Substitutions in an antibody Fv against a HicA family toxin

The target is a bacterial type II toxin-antitoxin system HicA family toxin.

Target sequence: MPPRLPRDISGEDFVRLLRPYGFRLVRQHGSHIRLTAVIDGVERHVTVPRHSGLRVGTLSSIVQQVAGYLGVERDALIDELIG

Starting Fv, numbered sequentially along each chain: VH: QVQLVQSGAEVKKPGSSVKVSCKASGYTFSYAAIHWVRQAPGQGLEWIGYILALIGLTEYNQKFKDKATITADESTNTAYMELSSLRSEDTAVYYCARIKGDSGYWGQGTLVTVSS VL: DIQMTQSPSTLSASVGDRVTITCSASSSVNFLHWYQQKPGKAPKLLIYTVDKLQSGVPARFSGSGSGTEFTLTISSLQPDDFATYYCHQGDATPYTFGQGTKVEVK

Folding the sequences together gives this model.
């Protein structure tokens, strides 16, 4: 059974879920939050929309990007983030 | 089923160190942070820090940065916390935990008693 | 650091009572959780993210609030509910707990 992505998580709440994975706020512009992590010595960036409910497609795309940086499967990361 | 099993109680003298273990099962160990929390006798809960083994990331409560060292061994799915320069006020139950969303899994606790 | 202050520190109640415990945060939090702890046992998660009931937790437990003010409610206290309750914020490190509220037999 594929893991479910939440429909009502805010961008700001999702940012907090990414903290244990090393992502920190670098910059915030109106509707978007830019996060940075250093993974295997390489600086990686992700942008998260701020609004109160992230669309499933947007959340899925961000999780795929983060999973790629971490070298893990997207579905496994969803399970640990949202679970 | 997610399970966290901790090492047994320890009695230590002041000035010594102790290493508490937390063996995890039932999930992909490296993908979730393991937190350490202490509770002194008759007192509340204090967060010490966590480790995410996937990237070797630790973050500590500033209060404990010179007291606790958190590590993990992915080959045995075990997290460790070492407490150094033990004093009587370090006497407490130490818990490991996965603390996230709809999942709250805690180890059974490890009593560390520091007495002369 | 975000301070979490619970009220009351101790609460005497009888079976059947409606019990309300409050938690005040020194700054706005979203990841506010409630734990129950009995002597000699690890904390048990009751409510996560303000108002979401953990699996296996009785429906008499509920959470509410937003911003800096949060409430745990037990609609009709049962004998199994005499315990200490802690709120906990997962928004910012250091993650912090309230000082606890002991619910004891009147």
């Amino acid at each position: 059974m594929p893991p479910r992505l939440p429909r009502d998580i805010s961008g700001e709440d999702f940012v907090r879920l990414l903290r244990p994975y090393g992502f920190r706020l670098v910059r915030q512009h109106g509707s978007h939050i830019r996060l940075t992590a250093v993974i295997d010595g390489v600086e990686r960036h992700v942008t998260v929309p701020r609004h109160s409910g992230l669309r499933v497609g947007t959340l899925s795309s961000i999780v795929q990007q983060v999973a790629g940086y971490l070298g893990v499967e997207r579905d496994a990361l969803i399970d640990e983030l949202i679970g | 089923q997610v399970q966290l099993v901790q090492s047994g109680a320890e009695v230590k003298k002041p000035g010594s160190s102790v290493k508490v273990s937390c063996k995890a099962s039932g999930y992909t160990f490296s993908y979730a942070a393991i937190h350490w929390v202490r509770q002194a006798p008759g007192q509340g809960l204090e967060w010490i820090g966590y480790i995410l083994a996937l990237i070797g990331l630790t973050e500590y409560n500033q209060k404990f940065k010179d007291k606790a060292t958190i590590t993990a061994d992915e080959s045995t799915n075990t997290a460790y916390m070492e407490l150094s320069s033990l004093r009587s006020e370090d006497t407490a139950v130490y818990y490991c935990a996965r603390i996230k969303g709809d999942s709250g899994y805690w180890g059974q606790g490890t009593l560390v008693t520091v007495s002369s | 650091d975000i301070q979490m202050t619970q009220s009351p520190s101790t609460l005497s109640a009888s079976v059947g009572d409606r019990v309300t415990i409050t938690c005040s945060a020194s700054s706005s939090v979203n990841f506010l959780h409630w734990y129950q702890q009995k002597p000699g046992k690890a904390p048990k998660l009751l409510i996560y993210t303000v108002d979401k009931l953990q699996s296996g937790v009785p429906a008499r437990f509920s959470g509410s609030g937003s911003g800096t003010e949060f409430t745990l409610t037990i609609s009709s206290l049962q004998p199994d509910d005499f315990a200490t309750y802690y709120c906990h914020q997962g928004d910012a490190t250091p993650y912090t707990f309230g000082q606890g509220t002991k619910v004891e037999v009147k």

All structures and effects on binding described here are computed predictions, not measurements.

1. With the starting Fv as the reference, what do VH L52I and VL D91W do? The mutant is computed to be strongly unfavorable. In the reference, VH Leu52 lies against target Tyr21, and VL Asp91 forms a salt bridge with target Arg16. Tryptophan cannot replace that charge pairing, a plausible cost, but the mutant cannot be placed reliably on the target.

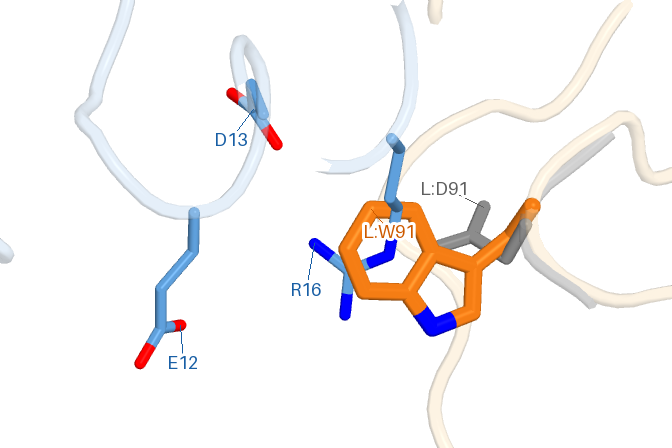
VL D91W overlaid on the reference pose near target Glu12, Asp13 and Arg16, with the old side chain gray, the new one orange and target residues blue. Throughout, dashed lines are the polar contacts of just the one model drawn; the text counts only contacts that most of the models share.

2. How does VH Y31E with VL F31Y fare? This pair is computed to be strongly unfavorable, and its binding geometry is uncertain. VH Tyr31 covers target Val72, Ala76 and Glu80, where glutamate would bring less nonpolar surface and a like charge. VL Phe31 meets target Asp13, Arg16 and Leu17, and an added hydroxyl may fit poorly there.

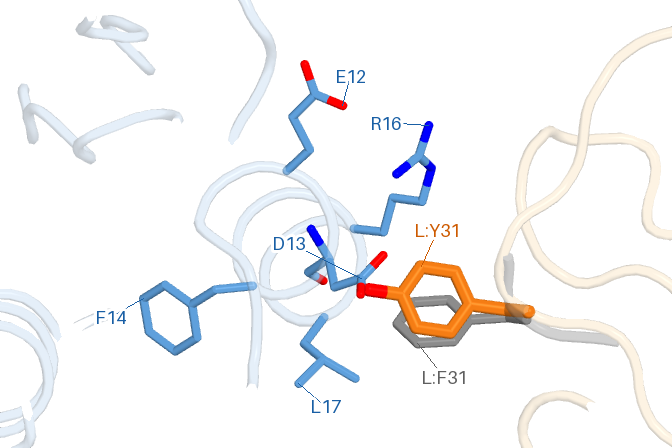
VL F31Y overlaid on the reference pose beside target Asp13, Arg16 and Leu17.

3. What follows from VH Y31F, VH D102Q and VL T93D? Together they are computed to be unfavorable. VH Phe31 keeps the ring's packing but loses the backbone hydrogen bond to target Tyr21, while VH residue 102 stays peripheral. VL Asp93 gives up threonine's faint contact with target Arg19, and the salt bridge from VH Glu59 to that arginine disappears. These polar losses may explain the decline.

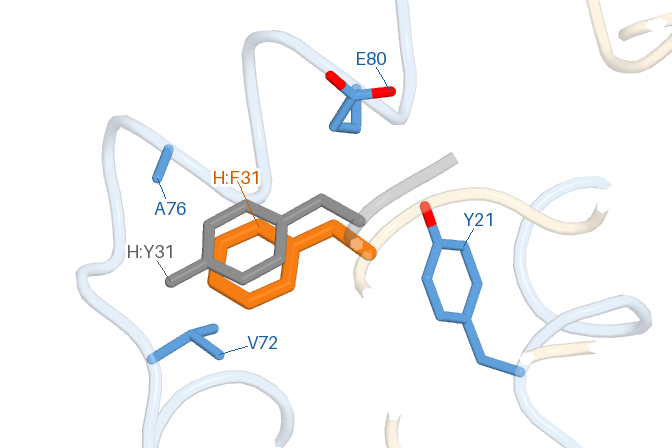
VH Y31F with target Tyr21, Val72, Ala76 and Glu80.

4. What if VH Y31F and D102Q come with VH S103L instead? The effect is computed to be roughly neutral, so the starting Fv remains the reference. VH Phe31 retains the backbone bond to target Tyr21 but leaves target Glu80. VH Gln102 settles against target Gly83, and VH residue 103 trades a glancing contact there for one with target Asp79. Comparison with mutant 3 casts suspicion on VL T93D, although VH S103L could be compensating here.

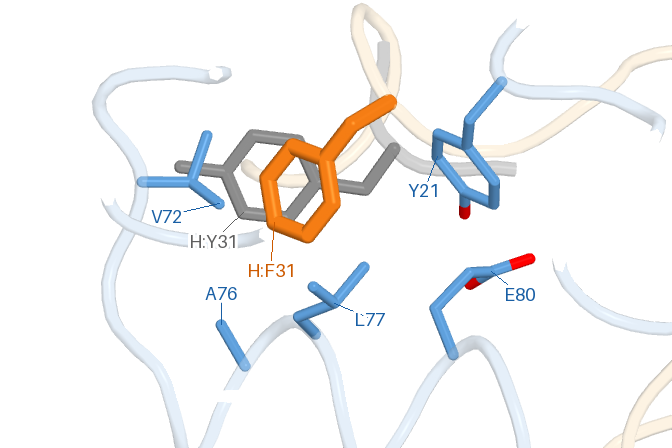
VH Y31F among target Tyr21, Val72, Ala76, Leu77 and Glu80.

5. What is the effect of VH L54M, VL F31I and VL D91Y? It is computed to be strongly unfavorable. The substitutions alter packing against target Leu70 and Val72, remove the ring beside target Leu17, and take away the acid paired with target Arg16. No dependable complex emerges, so their contributions cannot be separated.

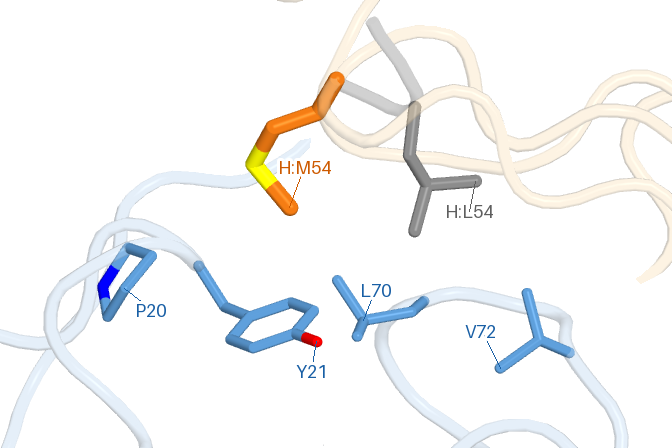
VH L54M near target Pro20, Tyr21, Leu70 and Val72.

6. How do VH I34V, VH I55L and VL F31M compare with the reference? They are computed to be favorable, and this mutant becomes the reference. VH Leu55 keeps target Tyr21 and also reaches Leu70, while VH Ala33 and Leu57 gain contact with target Pro20 and Tyr21, respectively. VL Met31 holds target Asp13 and Arg16 but releases Leu17, and VL Asp91 adds a backbone hydrogen bond to target Arg16. VH residue 34 remains off the interface. Fuller nonpolar packing is a likely benefit, though no single substitution can be credited.

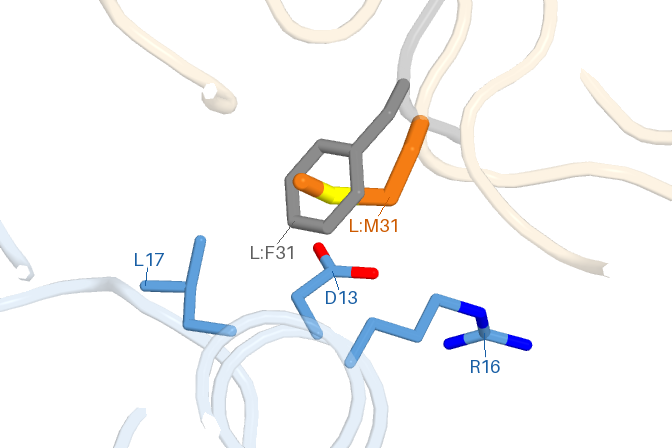
VL F31M with target Asp13, Arg16 and Leu17.

7. What happens with VH L55W and VL N30Q? The result is computed to be strongly unfavorable, with no trustworthy placement of the Fv. VH Leu55 fits against target Tyr21 and Leu70, where an indole may be too bulky. VL Asn30 only skims the target, making its replacement a less obvious cause.

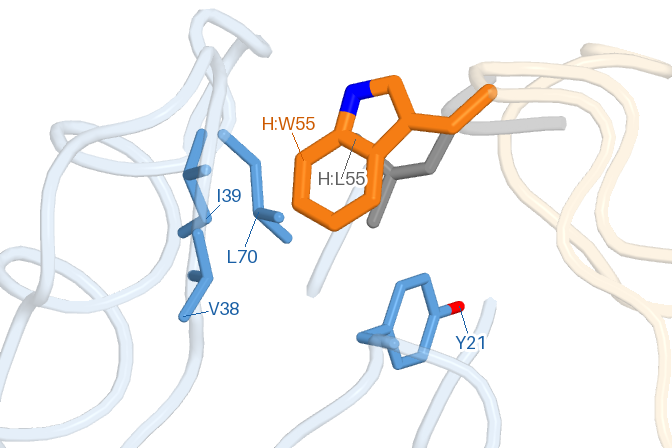
VH L55W near target Tyr21, Val38, Ile39 and Leu70.

8. How does the interface respond to VL T93G and Y95D? The pair is computed to be unfavorable. VL Asp95 turns a marginal contact with target Arg19 into a salt bridge, but VL Gly93 lacks the side chain that rested on this arginine. The contact of VH Ala33 with target Pro20 and the backbone bond from VL Asp91 also vanish. These losses apparently outweigh both the bridge and a new backbone bond from VL Gly90.

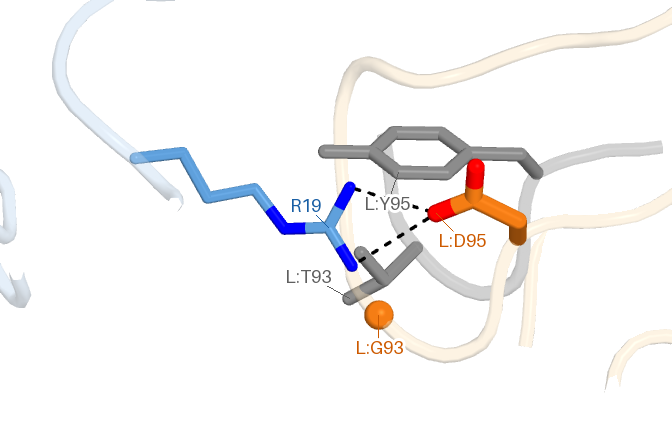
VL T93G and Y95D around target Arg19.

9. What do VH Y31M and VL N30Y produce? This mutant is computed to be unfavorable. VH Met31 preserves tyrosine's contacts, and VL Tyr30 reaches target Ile9 and Asp13. However, the Fv shifts, bringing VL Asp91 near the like-charged target Asp13 and loosening VH Lys100 from target Asp79 and Glu80. The local gain seems to carry a larger cost elsewhere.

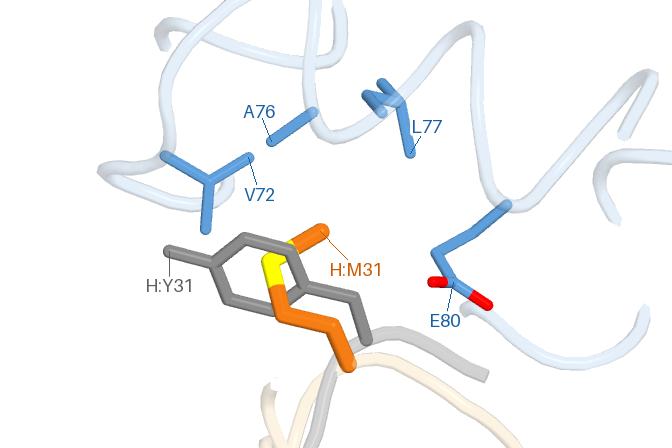
VH Y31M with target Val72, Ala76, Leu77 and Glu80.

10. What comes of VH Y27F with VH D102Q? The combination is computed to be favorable and becomes the reference. VH Phe27 drops a faint contact with target Glu80, VH Gln102 now rests on target Ile82, and VH Ser103 hydrogen-bonds to the backbone of target Gly83. VL Asp91 loses its backbone bond. Removing an acid near the target's C-terminus may help, but mutants 3 and 4 show that VH D102Q does not ensure a gain.

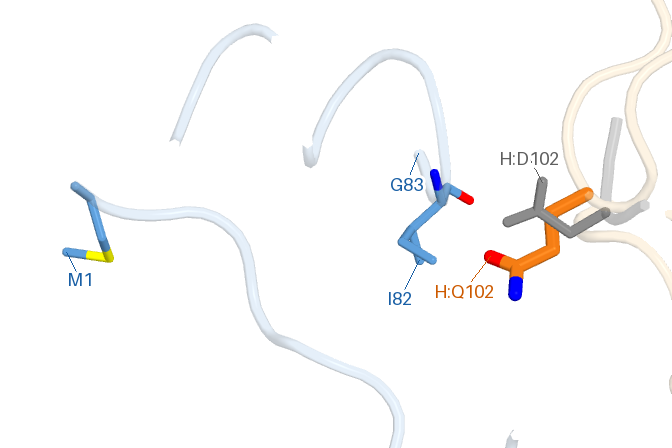
VH D102Q beside target Met1, Ile82 and Gly83.

11. How do VH L52H, VH R98T and VL T49D fare? They are computed to be strongly unfavorable. The new contacts are too uncertain to read, but the old ones suggest reasons. Histidine puts a polar ring against target Tyr21, threonine cannot keep arginine's salt bridge to target Glu80, and aspartate brings negative charge near target Asp13.

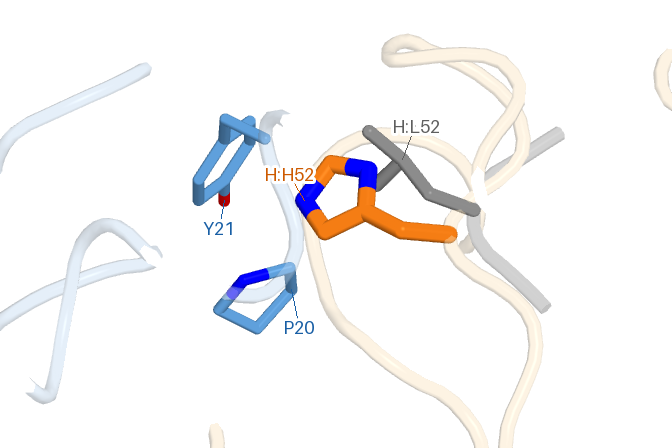
VH L52H overlaid on the reference pose near target Pro20 and Tyr21.

12. What about VH Q102F with VL M31Y? These substitutions are computed to be strongly unfavorable. VH Phe102 adds target Ile9 to its contact with Ile82, and VL Tyr31 gains a hydrogen bond to target Asp13. Meanwhile, VH Ser103 loses its bond to target Gly83, and VL Asp91 sits less closely against target Arg16. The rings may disturb their neighbors, though the contacts hardly explain so large a decline.

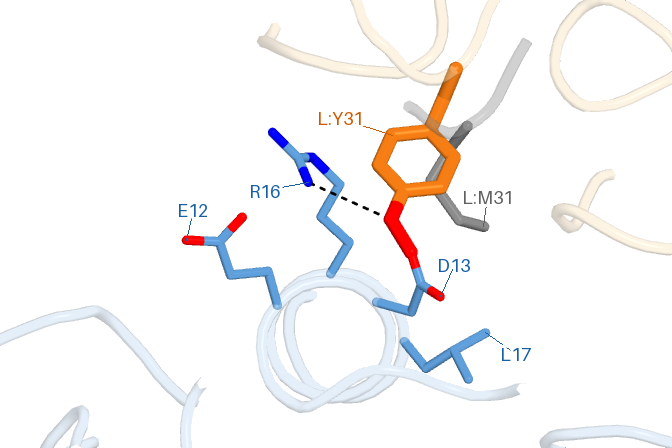
VL M31Y with target Glu12, Asp13, Arg16 and Leu17.

13. What results from VH Y50W and S103E? The mutant is computed to be strongly unfavorable. VH Trp50 meets target Pro20 as tyrosine does, but VH Glu103 loses the bond to target Gly83, and VH Lys100 no longer lies snugly against target Glu80. An acid may be unwelcome near this acidic end of the target, although the larger ring could also contribute.

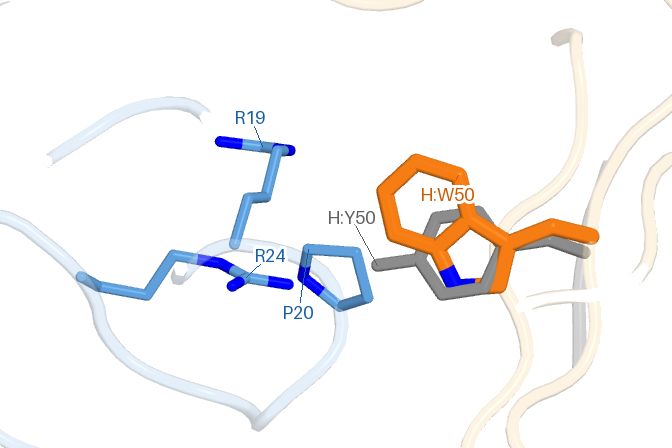
VH Y50W near target Arg19, Pro20 and Arg24.

14. How do VL K52R and T93D affect the design? Their joint effect is computed to be strongly unfavorable. VL Arg52 preserves lysine's salt bridge with target Asp8. VL Asp93 replaces threonine's hydrogen bond and packing with a salt bridge to target Arg19, but VH Glu59 loses its own bridge there, as in mutant 3. VH Ser103 also releases target Gly83. Aspartate at this position appears to upset an existing pairing.

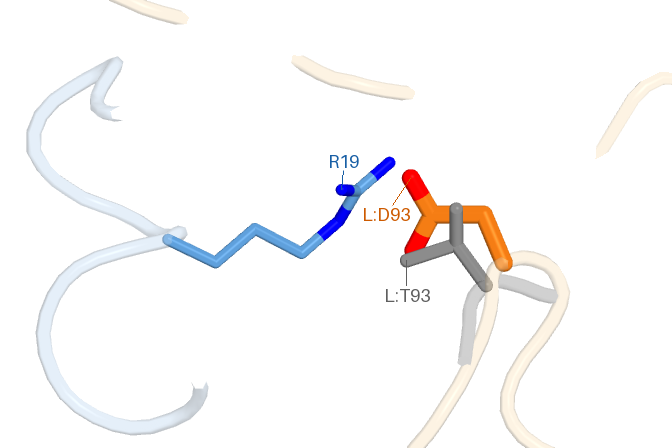
VL T93D beside target Arg19.

15. What happens with VH A32P, VL N30Y and VL G90A? The set is computed to be unfavorable. VH Pro32 stays against target Glu80, and VL Ala90 remains marginal. VL Tyr30 again reaches target Ile9 and Asp13, and again the Fv moves, this time losing hydrogen bonds from VH Tyr31 to target Tyr21 and from VH Lys100 to target Glu80. The parallel with mutant 9 suggests that the new tyrosine displaces the binder.

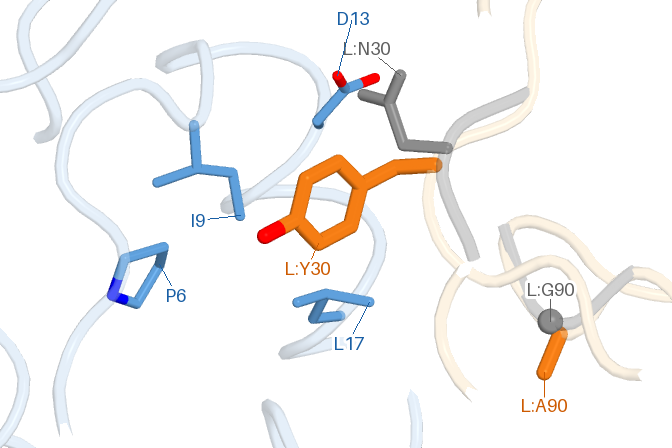
VL N30Y and G90A near target Pro6, Ile9, Asp13 and Leu17, with the reference binder overlaid on the new pose.

16. What do VH Q102K and VL G90Y do? They are computed to be favorable, and both are kept. VH Lys102 only brushes target Ile82 and Gly83, while VL Tyr90 extends glycine's light contact with target Arg16 to Leu17 and Pro20. The benefit may be indirect, since VH Lys100 and VL Met31 both close onto target Leu17. A positive charge may also suit the target's C-terminal region.

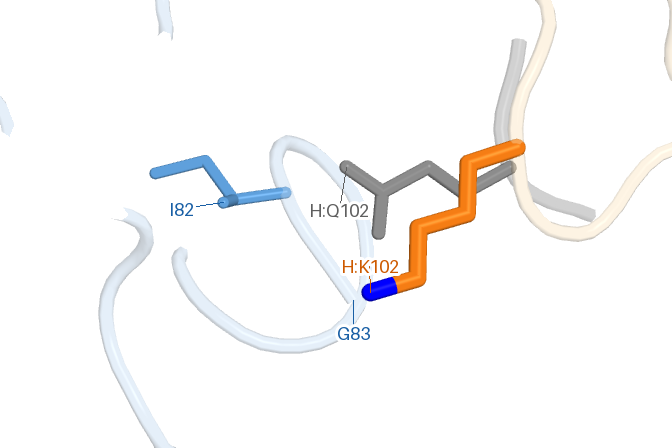
VH Q102K with target Ile82 and Gly83.

Mutant 16 is the best design overall and is computed to be far more favorable than the start. It carries VH Y27F, I34V, I55L and D102K, with VL F31M and G90Y.

Final sequence: VH: QVQLVQSGAEVKKPGSSVKVSCKASGFTFSYAAVHWVRQAPGQGLEWIGYILALLGLTEYNQKFKDKATITADESTNTAYMELSSLRSEDTAVYYCARIKGKSGYWGQGTLVTVSS VL: DIQMTQSPSTLSASVGDRVTITCSASSSVNMLHWYQQKPGKAPKLLIYTVDKLQSGVPARFSGSGSGTEFTLTISSLQPDDFATYYCHQYDATPYTFGQGTKVEVK

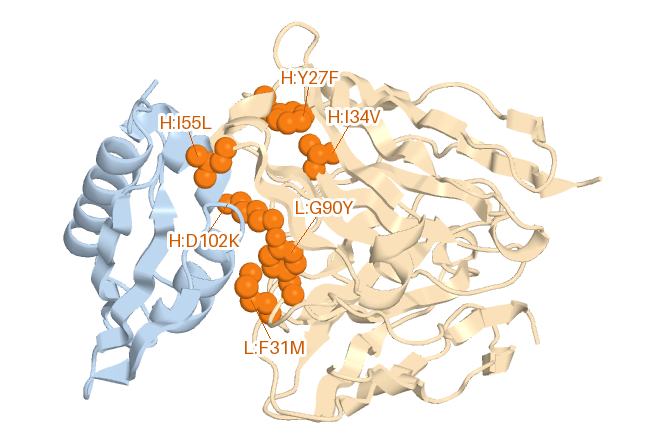
The final complex, with the target pale blue, the binder pale orange and side chains that differ from the start as orange spheres.

The predictions favor a nonpolar center, with VH Ala33, Tyr50, Leu52, Leu54, Leu55 and Leu57 covering target Pro20, Tyr21, Leu70 and Val72, and VH Tyr31 lying across target Val72, Ala76 and Glu80. Around it they favor complementary charges: VH Glu59 for target Arg19 and Arg24, VL Asp91 for target Arg16, VH Arg98 for target Glu80, and VL Lys52 for target Asp8. The flexible chains of VL Met31 and VH Lys100 suit target Leu17, and the small, neutral VL Thr93 suits target Arg19. Glutamine or lysine at VH 102 accompanies predicted gains.

Because every mutant combines substitutions, what to avoid is an inference. The predictions disfavor designs that remove the charge at VL 91 or VH 98, put tryptophan at VH 50 or 55, put tyrosine at VL 30 or 31, or add an acid at VH 31, VH 103 or VL 93. They tend to reward added packing that leaves the binder's orientation and established salt bridges intact.